Client: The target is the Ni,Fe-hydrogenase maturation factor (HypF-associated) from Verrucomicrobiota.

Target sequence, possibly one domain of the protein: MSAAPPPHLLVIGYGNTLRRDDGVGPRVAAAVGAMNLPGVQALAQHQLVPELAEPVANAAAVIFVDADVNAQGEIALREVMARGEGEVFAHAADPSSLLALAGQLFGRQPPAWTLSIPVADLGFGEGVSPRAEAGFQVALELIRAHARQFGHSRD

Starting minibinder: SEEREKLIKEDKEFQKRIKELLENGEAEEAVKYFKEHNPPDNYVAAFKVVKLVEKHNDPKFNELKEAAKEVIDKLSKLLPGSRVLSKIKEIVNR

The two are predicted to dock like this:
């Protein structure tokens, strides 16, 4: 039973890396993983899937990172509210549904946030626009700052 | 993104129709609809159907519940490493 302890912070970056800026979420997750921050784990995903309910339930906190072509304001961590049991989507395709599923199956719903990065270009191809690149850098700073809060708030 | 929105819309329509059939007492049509419209690999949708039938608590829908459990049981054999599916199977078979 000496498995690694659950992370204090789980970062899940999701999106399609073959669609230019839609790959910014997975890029954030990869960069966070490379930082090797204590108590922080990162997962890069093409999409949210039900299988993520267990790592979500086991983490002390979760940040979901994706692209947002409809960006309407500053990039910020925004708190996720779990959907009601009857509103959980069958594919668990969004953070609120996945958090609800975690509660239903594993009895835990950690505090969670979304970080939606404003983007401009979802065309086919790799690479990201200057807007997505700027948002990527801001996202890393916000995640690093948030990780410090959870690292210091443990008893 | 467009694919994700289509899947969400399809799930909402599926859930709405199952709920309507439950409320109207149409057990045979509910089984037919489930078998025709639930993709064989969508175990979360099957799980939600089991929970809806349990909440509705009417024995005439037991065949629907068993059809949904069958999807879960079959997929658990195909995906033995899925802890989420194993947990769902455990829950529906209590």

Consultant: All structures and binding effects discussed here are computed rather than measured.

Client: What does Q15M+I88L do to the binder?

Consultant: It brings a large predicted loss. In the starting design, binder Ile88 in helix 5 rests against target Leu105, while Gln15 in helix 1 has no steady partner. The mutant cannot be placed reliably on the target. Leucine branches differently from isoleucine and might fit Leu105 less well, but this pair does not separate the two changes.

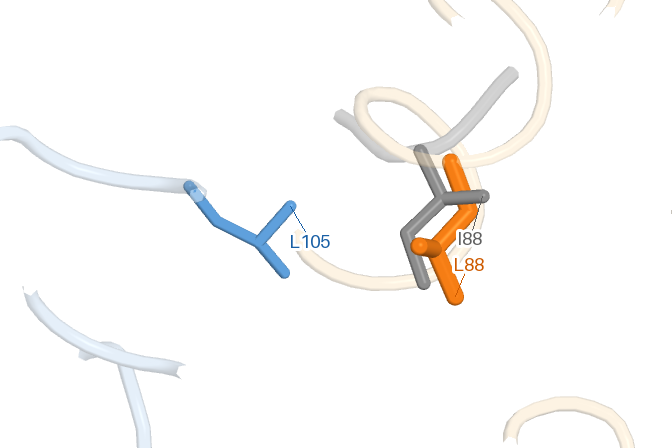
I88L beside target Leu105, with the old side chain in gray, the new one in orange and the target in blue. Here and below, any dashes link polar atoms that lie close in one sampled model; a bond that most other predictions lack is treated as absent in the text.

Client: How about I8L+V84L?

Consultant: It ranks worse than the start. In helix 1, position 8 trades target Phe89 for Ala92. In helix 5, Leu84 keeps valine's contacts with target Pro50, Glu51 and Phe106 and adds Leu105, but binder Tyr43, Val44 and Arg83 each lose some packing. The larger side chain may push its neighbors off the surface.

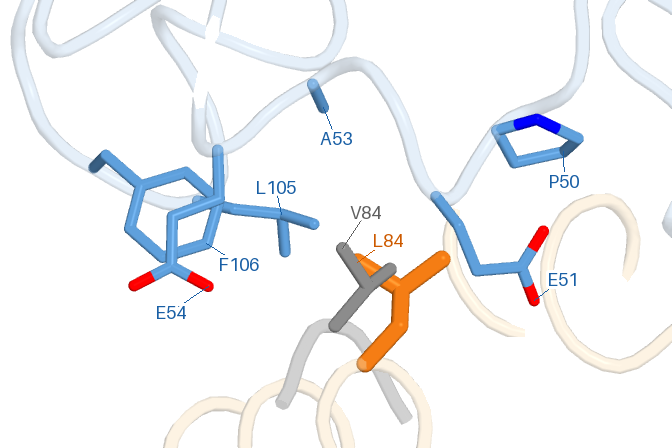
V84L among target Pro50, Glu51, Leu105 and Phe106.

Client: And K19E+N42D?

Consultant: Computed binding is about unchanged, so the starting design stays. Position 19, in helix 1, has no steady target contact as lysine or glutamate, and loop position 42 only grazes target Ala90 and His91 either way. Binder Lys48 gains a hydrogen bond to the target's Gly86 backbone, while Ile8 loses target Phe89. The new charges seem too peripheral to matter much.

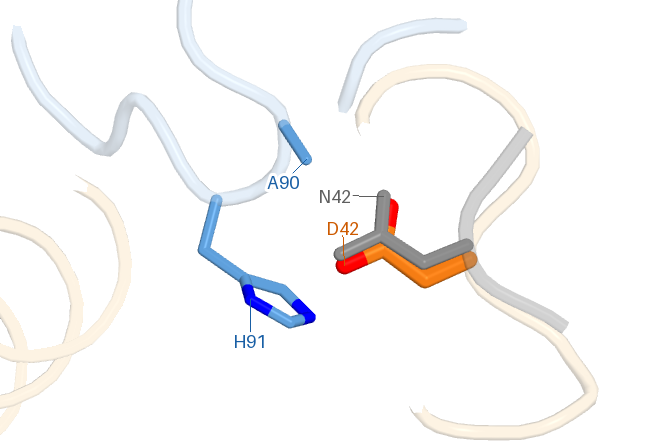
N42D near target Ala90 and His91.

Client: What happens with Y43F+V84I?

Consultant: The predicted effect is negative. Without its hydroxyl, binder residue 43 in helix 3 still lies against target Pro50 but cannot hydrogen-bond to Glu51. Ile84 exchanges target Phe106 for Leu105, and binder Ile8 and Arg83 lose packing. The missing bond, the extra bulk or both could be responsible.

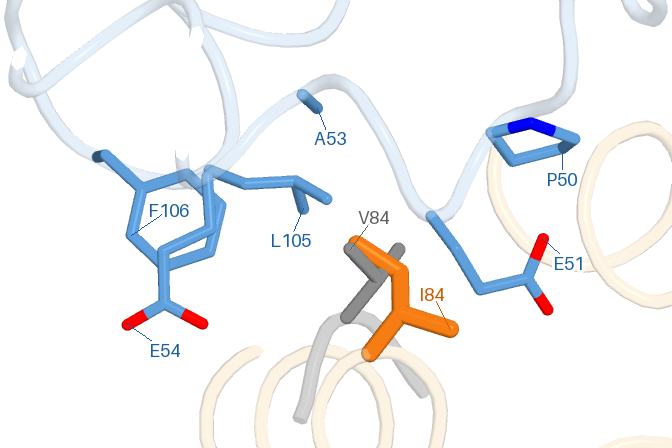
V84I with target Pro50, Glu51, Leu105 and Phe106.

Client: How does F47E+I91E fare?

Consultant: It ranks far worse than the start. Binder Phe47 in helix 3 and Ile91 in helix 5 both cover target Leu105, and with glutamates there, no dependable binding arrangement emerges. Burying carboxylates against leucine strips away their water without offering a polar partner, which is a likely explanation.

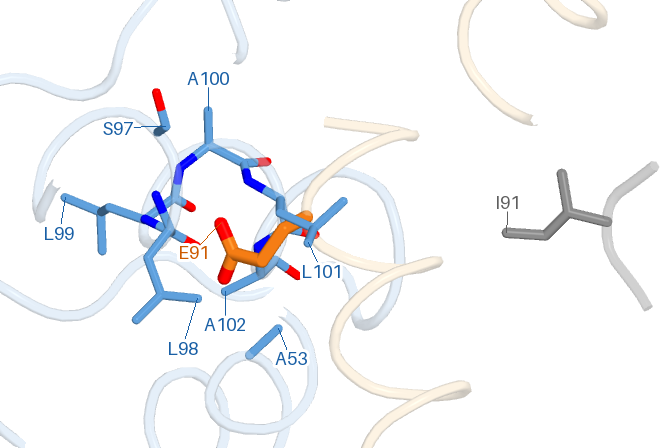
I91E laid onto the earlier design's pose, near target Ala53, Leu98 and Leu101.

Client: What about I8V+Q15M?

Consultant: It ranks about level with the start and is not kept. The smaller Val8 still reaches target Phe89 and adds Ala92, Met15 finds no steady partner, and binder Phe47 picks up target Gln104. Since Q15M is tolerated here, I88L looks the likelier cause of the first mutant's loss.

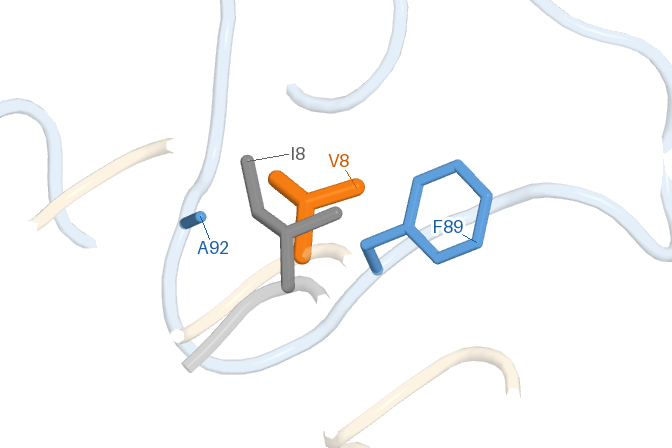
I8V beside target Phe89 and Ala92.

Client: What is predicted for L7Q+K87W?

Consultant: Computed binding goes down sharply. Binder Leu7 in helix 1 ordinarily meets target His91, and Lys87 in helix 5 lies along target Leu105 and Phe106. The mutant's placement is too uncertain to read contacts from. Glutamine may offer too little nonpolar surface, or a rigid tryptophan may not fit where flexible lysine does.

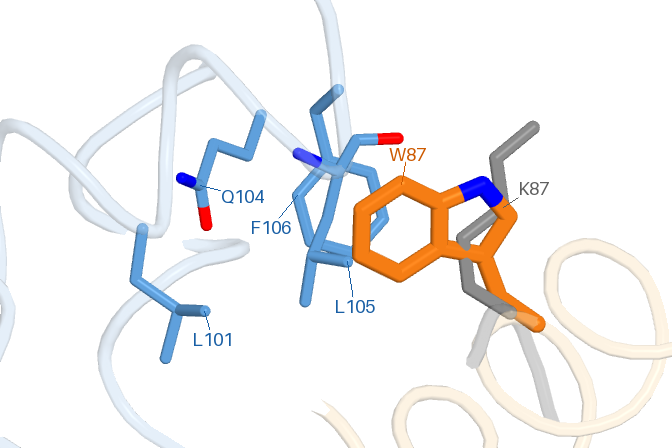
K87W overlaid on the earlier design's pose, with target Leu101, Gln104, Leu105 and Phe106.

Client: And D11I+V84M?

Consultant: This is expected to be a much weaker binder. Asp11 in helix 1 originally sits against target Phe89 and Ala90, and Val84 against target Pro50, Glu51 and Phe106; the mutant has no trustworthy fit. Isoleucine removes a polar group and methionine lengthens the side chain at 84, so lost polarity and crowding are both possible causes.

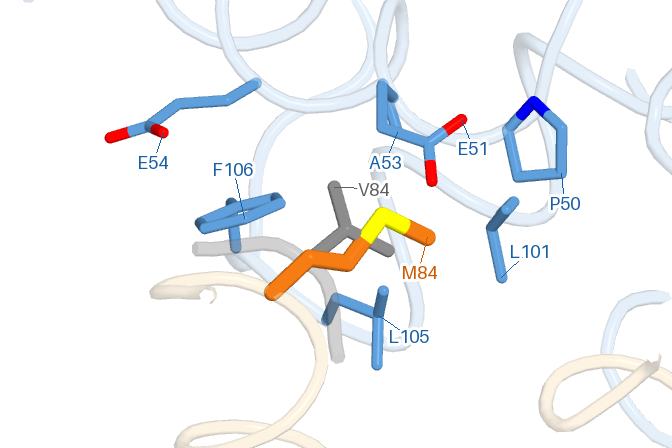
V84M among target Pro50, Glu51, Leu101, Leu105 and Phe106.

Client: Where does R83N+K87L rank?

Consultant: Far worse than the start. Binder Arg83, in helix 5, forms a salt bridge with target Glu54 that a short, neutral asparagine cannot reproduce. Leucine also shortens the side chain lying on target Leu105 and Phe106. Losing reach and positive charge may explain the result, though the modelled complex is too doubtful to show it.

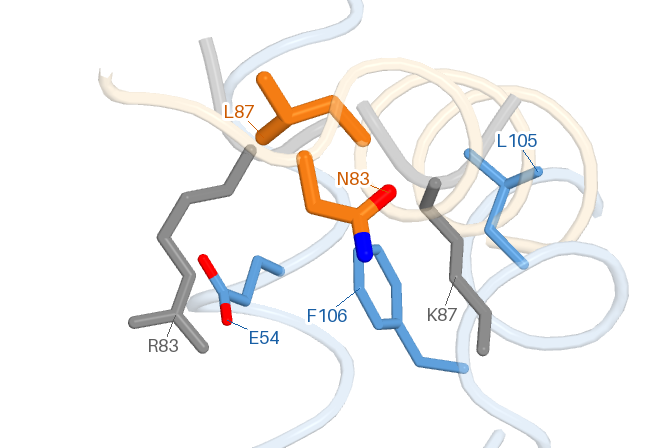
K87L+R83N laid onto the earlier design's pose, with target Glu54, Leu105 and Phe106.

Client: What does S82N+K87R do?

Consultant: It gives a predicted gain and becomes the best design so far. Binder Ser82, in a loop, only brushes target Glu51, whereas the longer Asn82 hydrogen-bonds to it. Arg87 preserves lysine's packing against target Leu105 and Phe106 and adds a hydrogen bond to the Leu105 backbone. Each change adds a polar link without sacrificing packing, so either or both may help.

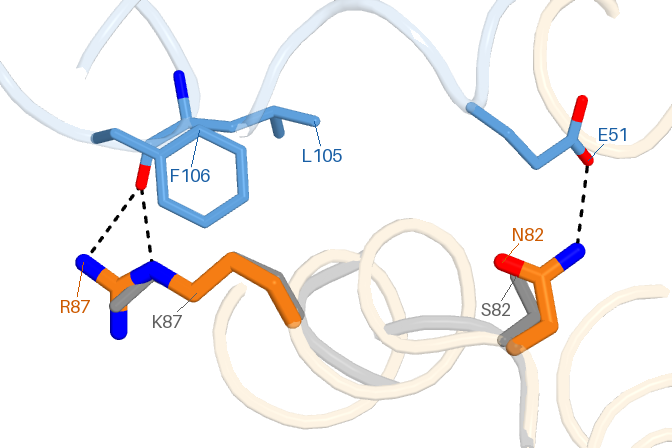
K87R+S82N with target Glu51, Leu105 and Phe106.

Client: Starting from that design, what about K51L+R87Y?

Consultant: The predicted effect is strongly negative. Position 51, in helix 3, hardly reaches target Gln104 with either side chain. Tyr87 keeps target Phe106 but gives up both the packing and the backbone bond to Leu105. Binder Arg83 and Val84 lose packing too, and new contacts from Arg4 to target Tyr14 and Asp66 apparently do not compensate. As with tryptophan, a ring seems ill suited to position 87.

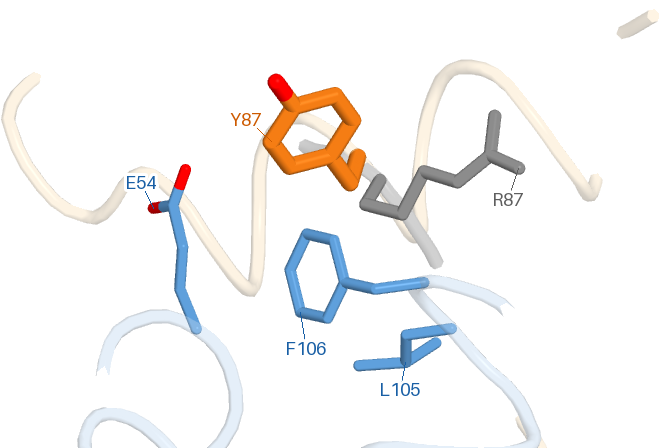
R87Y near target Glu54, Leu105 and Phe106.

Client: How does I8E+K12Y compare?

Consultant: It ranks better, and both changes are carried forward. In the preceding design, binder Ile8 touches target Ala93; Glu8 instead lies against Phe89, with its charge near the target's similarly negative Asp94. Position 12, also in helix 1, has no steady contact before or after. These contacts do not explain the gain.

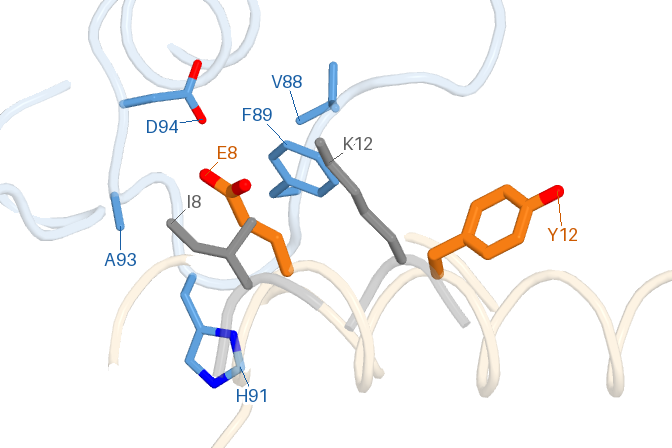
I8E+K12Y with target Phe89, Ala93 and Asp94.

Client: And R4Q+N82D?

Consultant: That is a large predicted loss against the best design so far. In helix 1, residue 4 swaps packing against target Ala93 for a hydrogen bond to its backbone. Asp82 replaces the hydrogen bond to target Glu51 with a nearby negative charge. Aspartate has nearly asparagine's shape but lacks its donor group, so repulsion is a plausible cause, although R4Q may contribute.

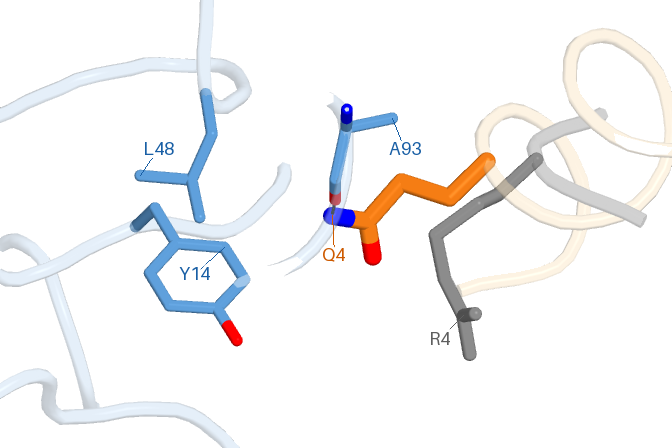
R4Q near target Tyr14, Leu48 and Ala93.

Client: What happens with E8I+R87K?

Consultant: Computed binding goes down. Both changes restore starting residues. Ile8 touches target Phe89 and Ala93 and removes the like charge near Asp94, while Lys87 retains packing on target Leu105 and Phe106 but loses the backbone hydrogen bond. This fits a useful role for arginine's bond without isolating it.

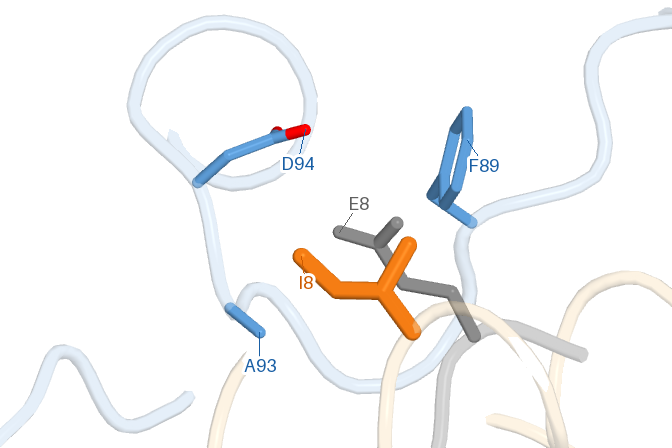
E8I beside target Phe89, Ala93 and Asp94.

Client: What about F47Y+V84I?

Consultant: It ranks far worse. Tyr47 still meets target Leu105, Ile84 trades target Pro50 for Leu105, and binder Leu7 loses target His91. A hydroxyl may be unwelcome in this nonpolar patch. Every mutant with a larger residue at 84 has also ranked lower, suggesting limited room, though each carries a second change.

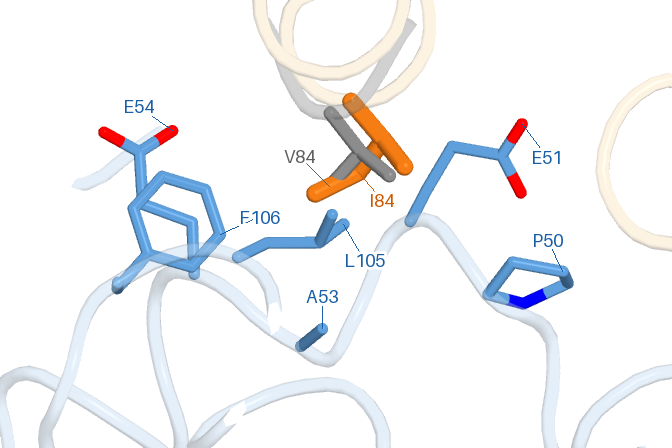
V84I among target Pro50, Glu51, Leu105 and Phe106.

Client: How does Y43F+V44T fare?

Consultant: It is expected to be a much weaker binder. Phe43 touches target Pro50 but again lacks the hydrogen bond to Glu51. Next to it in helix 3, Thr44 keeps target Pro50 and loses Ala90. Threonine replaces one of valine's methyl groups with a hydroxyl, so the pair probably removes polarity where it has a partner and adds it where it has none.

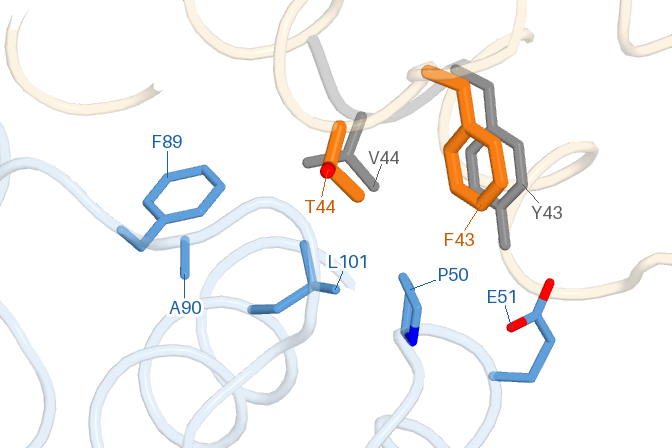
V44T+Y43F with target Pro50, Glu51, Phe89 and Ala90.

Client: What is predicted for Y12E+K48A?

Consultant: Computed binding goes up, making this the best design so far. Position 12 still has no steady target contact. In helix 3, Lys48 had bonded to the target's Val88 backbone and touched Ala90; Ala48 only skims Val88 and Phe89. However, binder Asp11 gains a salt bridge with the target's Arg83 and hydrogen bonds to the backbone and side chain of target His91. Removing the long lysine may let this target loop settle against Asp11, though Glu12 could also play a part.

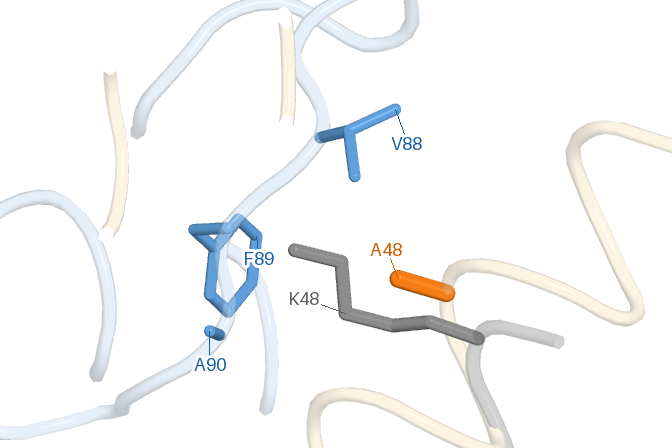
K48A near target Val88, Phe89 and Ala90.

Client: And F47W+R83M?

Consultant: The predicted loss is large. Trp47 contacts target Leu101, Gln104 and Leu105, just as phenylalanine does. Binder Met83 stays against target Glu54 but cannot form the salt bridge, and binder Asp11 loses its new links to target Arg83 and His91. The missing charge may matter, as with R83N, and the bigger ring may shift the binder.

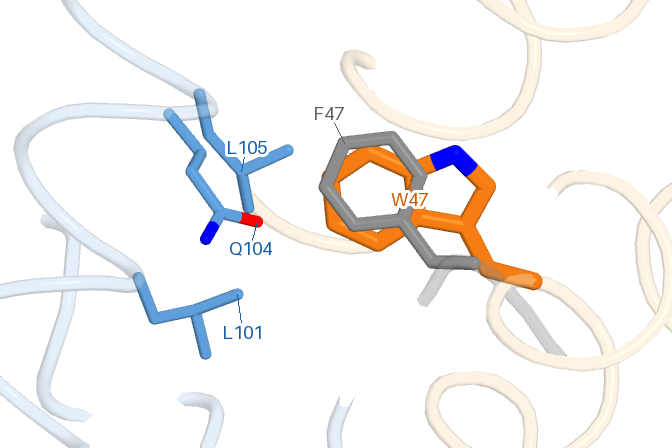
F47W beside target Leu101, Gln104 and Leu105.

Client: Which design is best overall?

Consultant: The one carrying I8E+K12E+K48A+S82N+K87R. It ranks far better than the start, and its interface is predicted with confidence.

Final sequence: SEEREKLEKEDEEFQKRIKELLENGEAEEAVKYFKEHNPPDNYVAAFAVVKLVEKHNDPKFNELKEAAKEVIDKLSKLLPGNRVLSRIKEIVNR

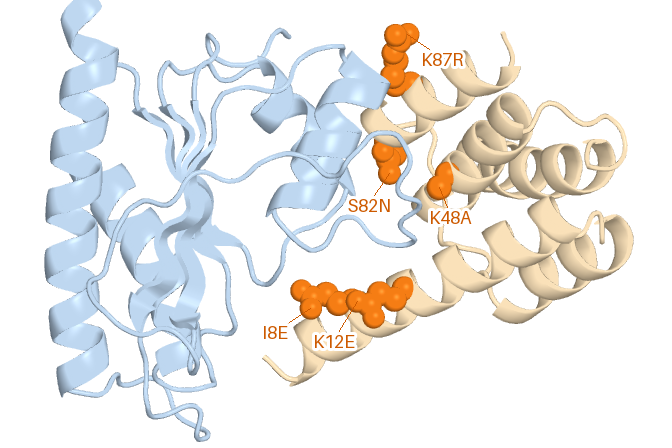
The whole final complex, with the target in pale blue, the binder in pale orange and side chains that differ from the start as orange spheres.

Client: What does this target want from a binder?

Consultant: The predictions favor a nonpolar core edged with well-matched polar groups, though paired changes make each residue's role an inference. Binder Phe47, Val84, Ile88 and Ile91 gather around target Leu105, while Tyr43, Val44 and Val84 cover target Pro50. Around them, the favored side chains are hydrogen-bond donors, Tyr43 and Asn82, for target Glu51; a positive Arg83 for target Glu54; and a long Arg87 that both packs and bonds to the target's Leu105 backbone.

Along the target loop from Val88 to His91, the predictions favor nonpolar Leu7 and Val44, an Asp11 able to reach target His91 and Arg83, and possibly a small residue at 48. Binder Glu8 and Glu12 accompany gains without a clear contact explanation.

The changes to avoid, on these predictions, are charges against target Leu105, an acid at binder position 82, neutral residues at 83, rings or leucine at 87, and larger side chains at 47 or 84. Even conservative changes such as I88L, Y43F and V44T appear only in mutants that rank worse.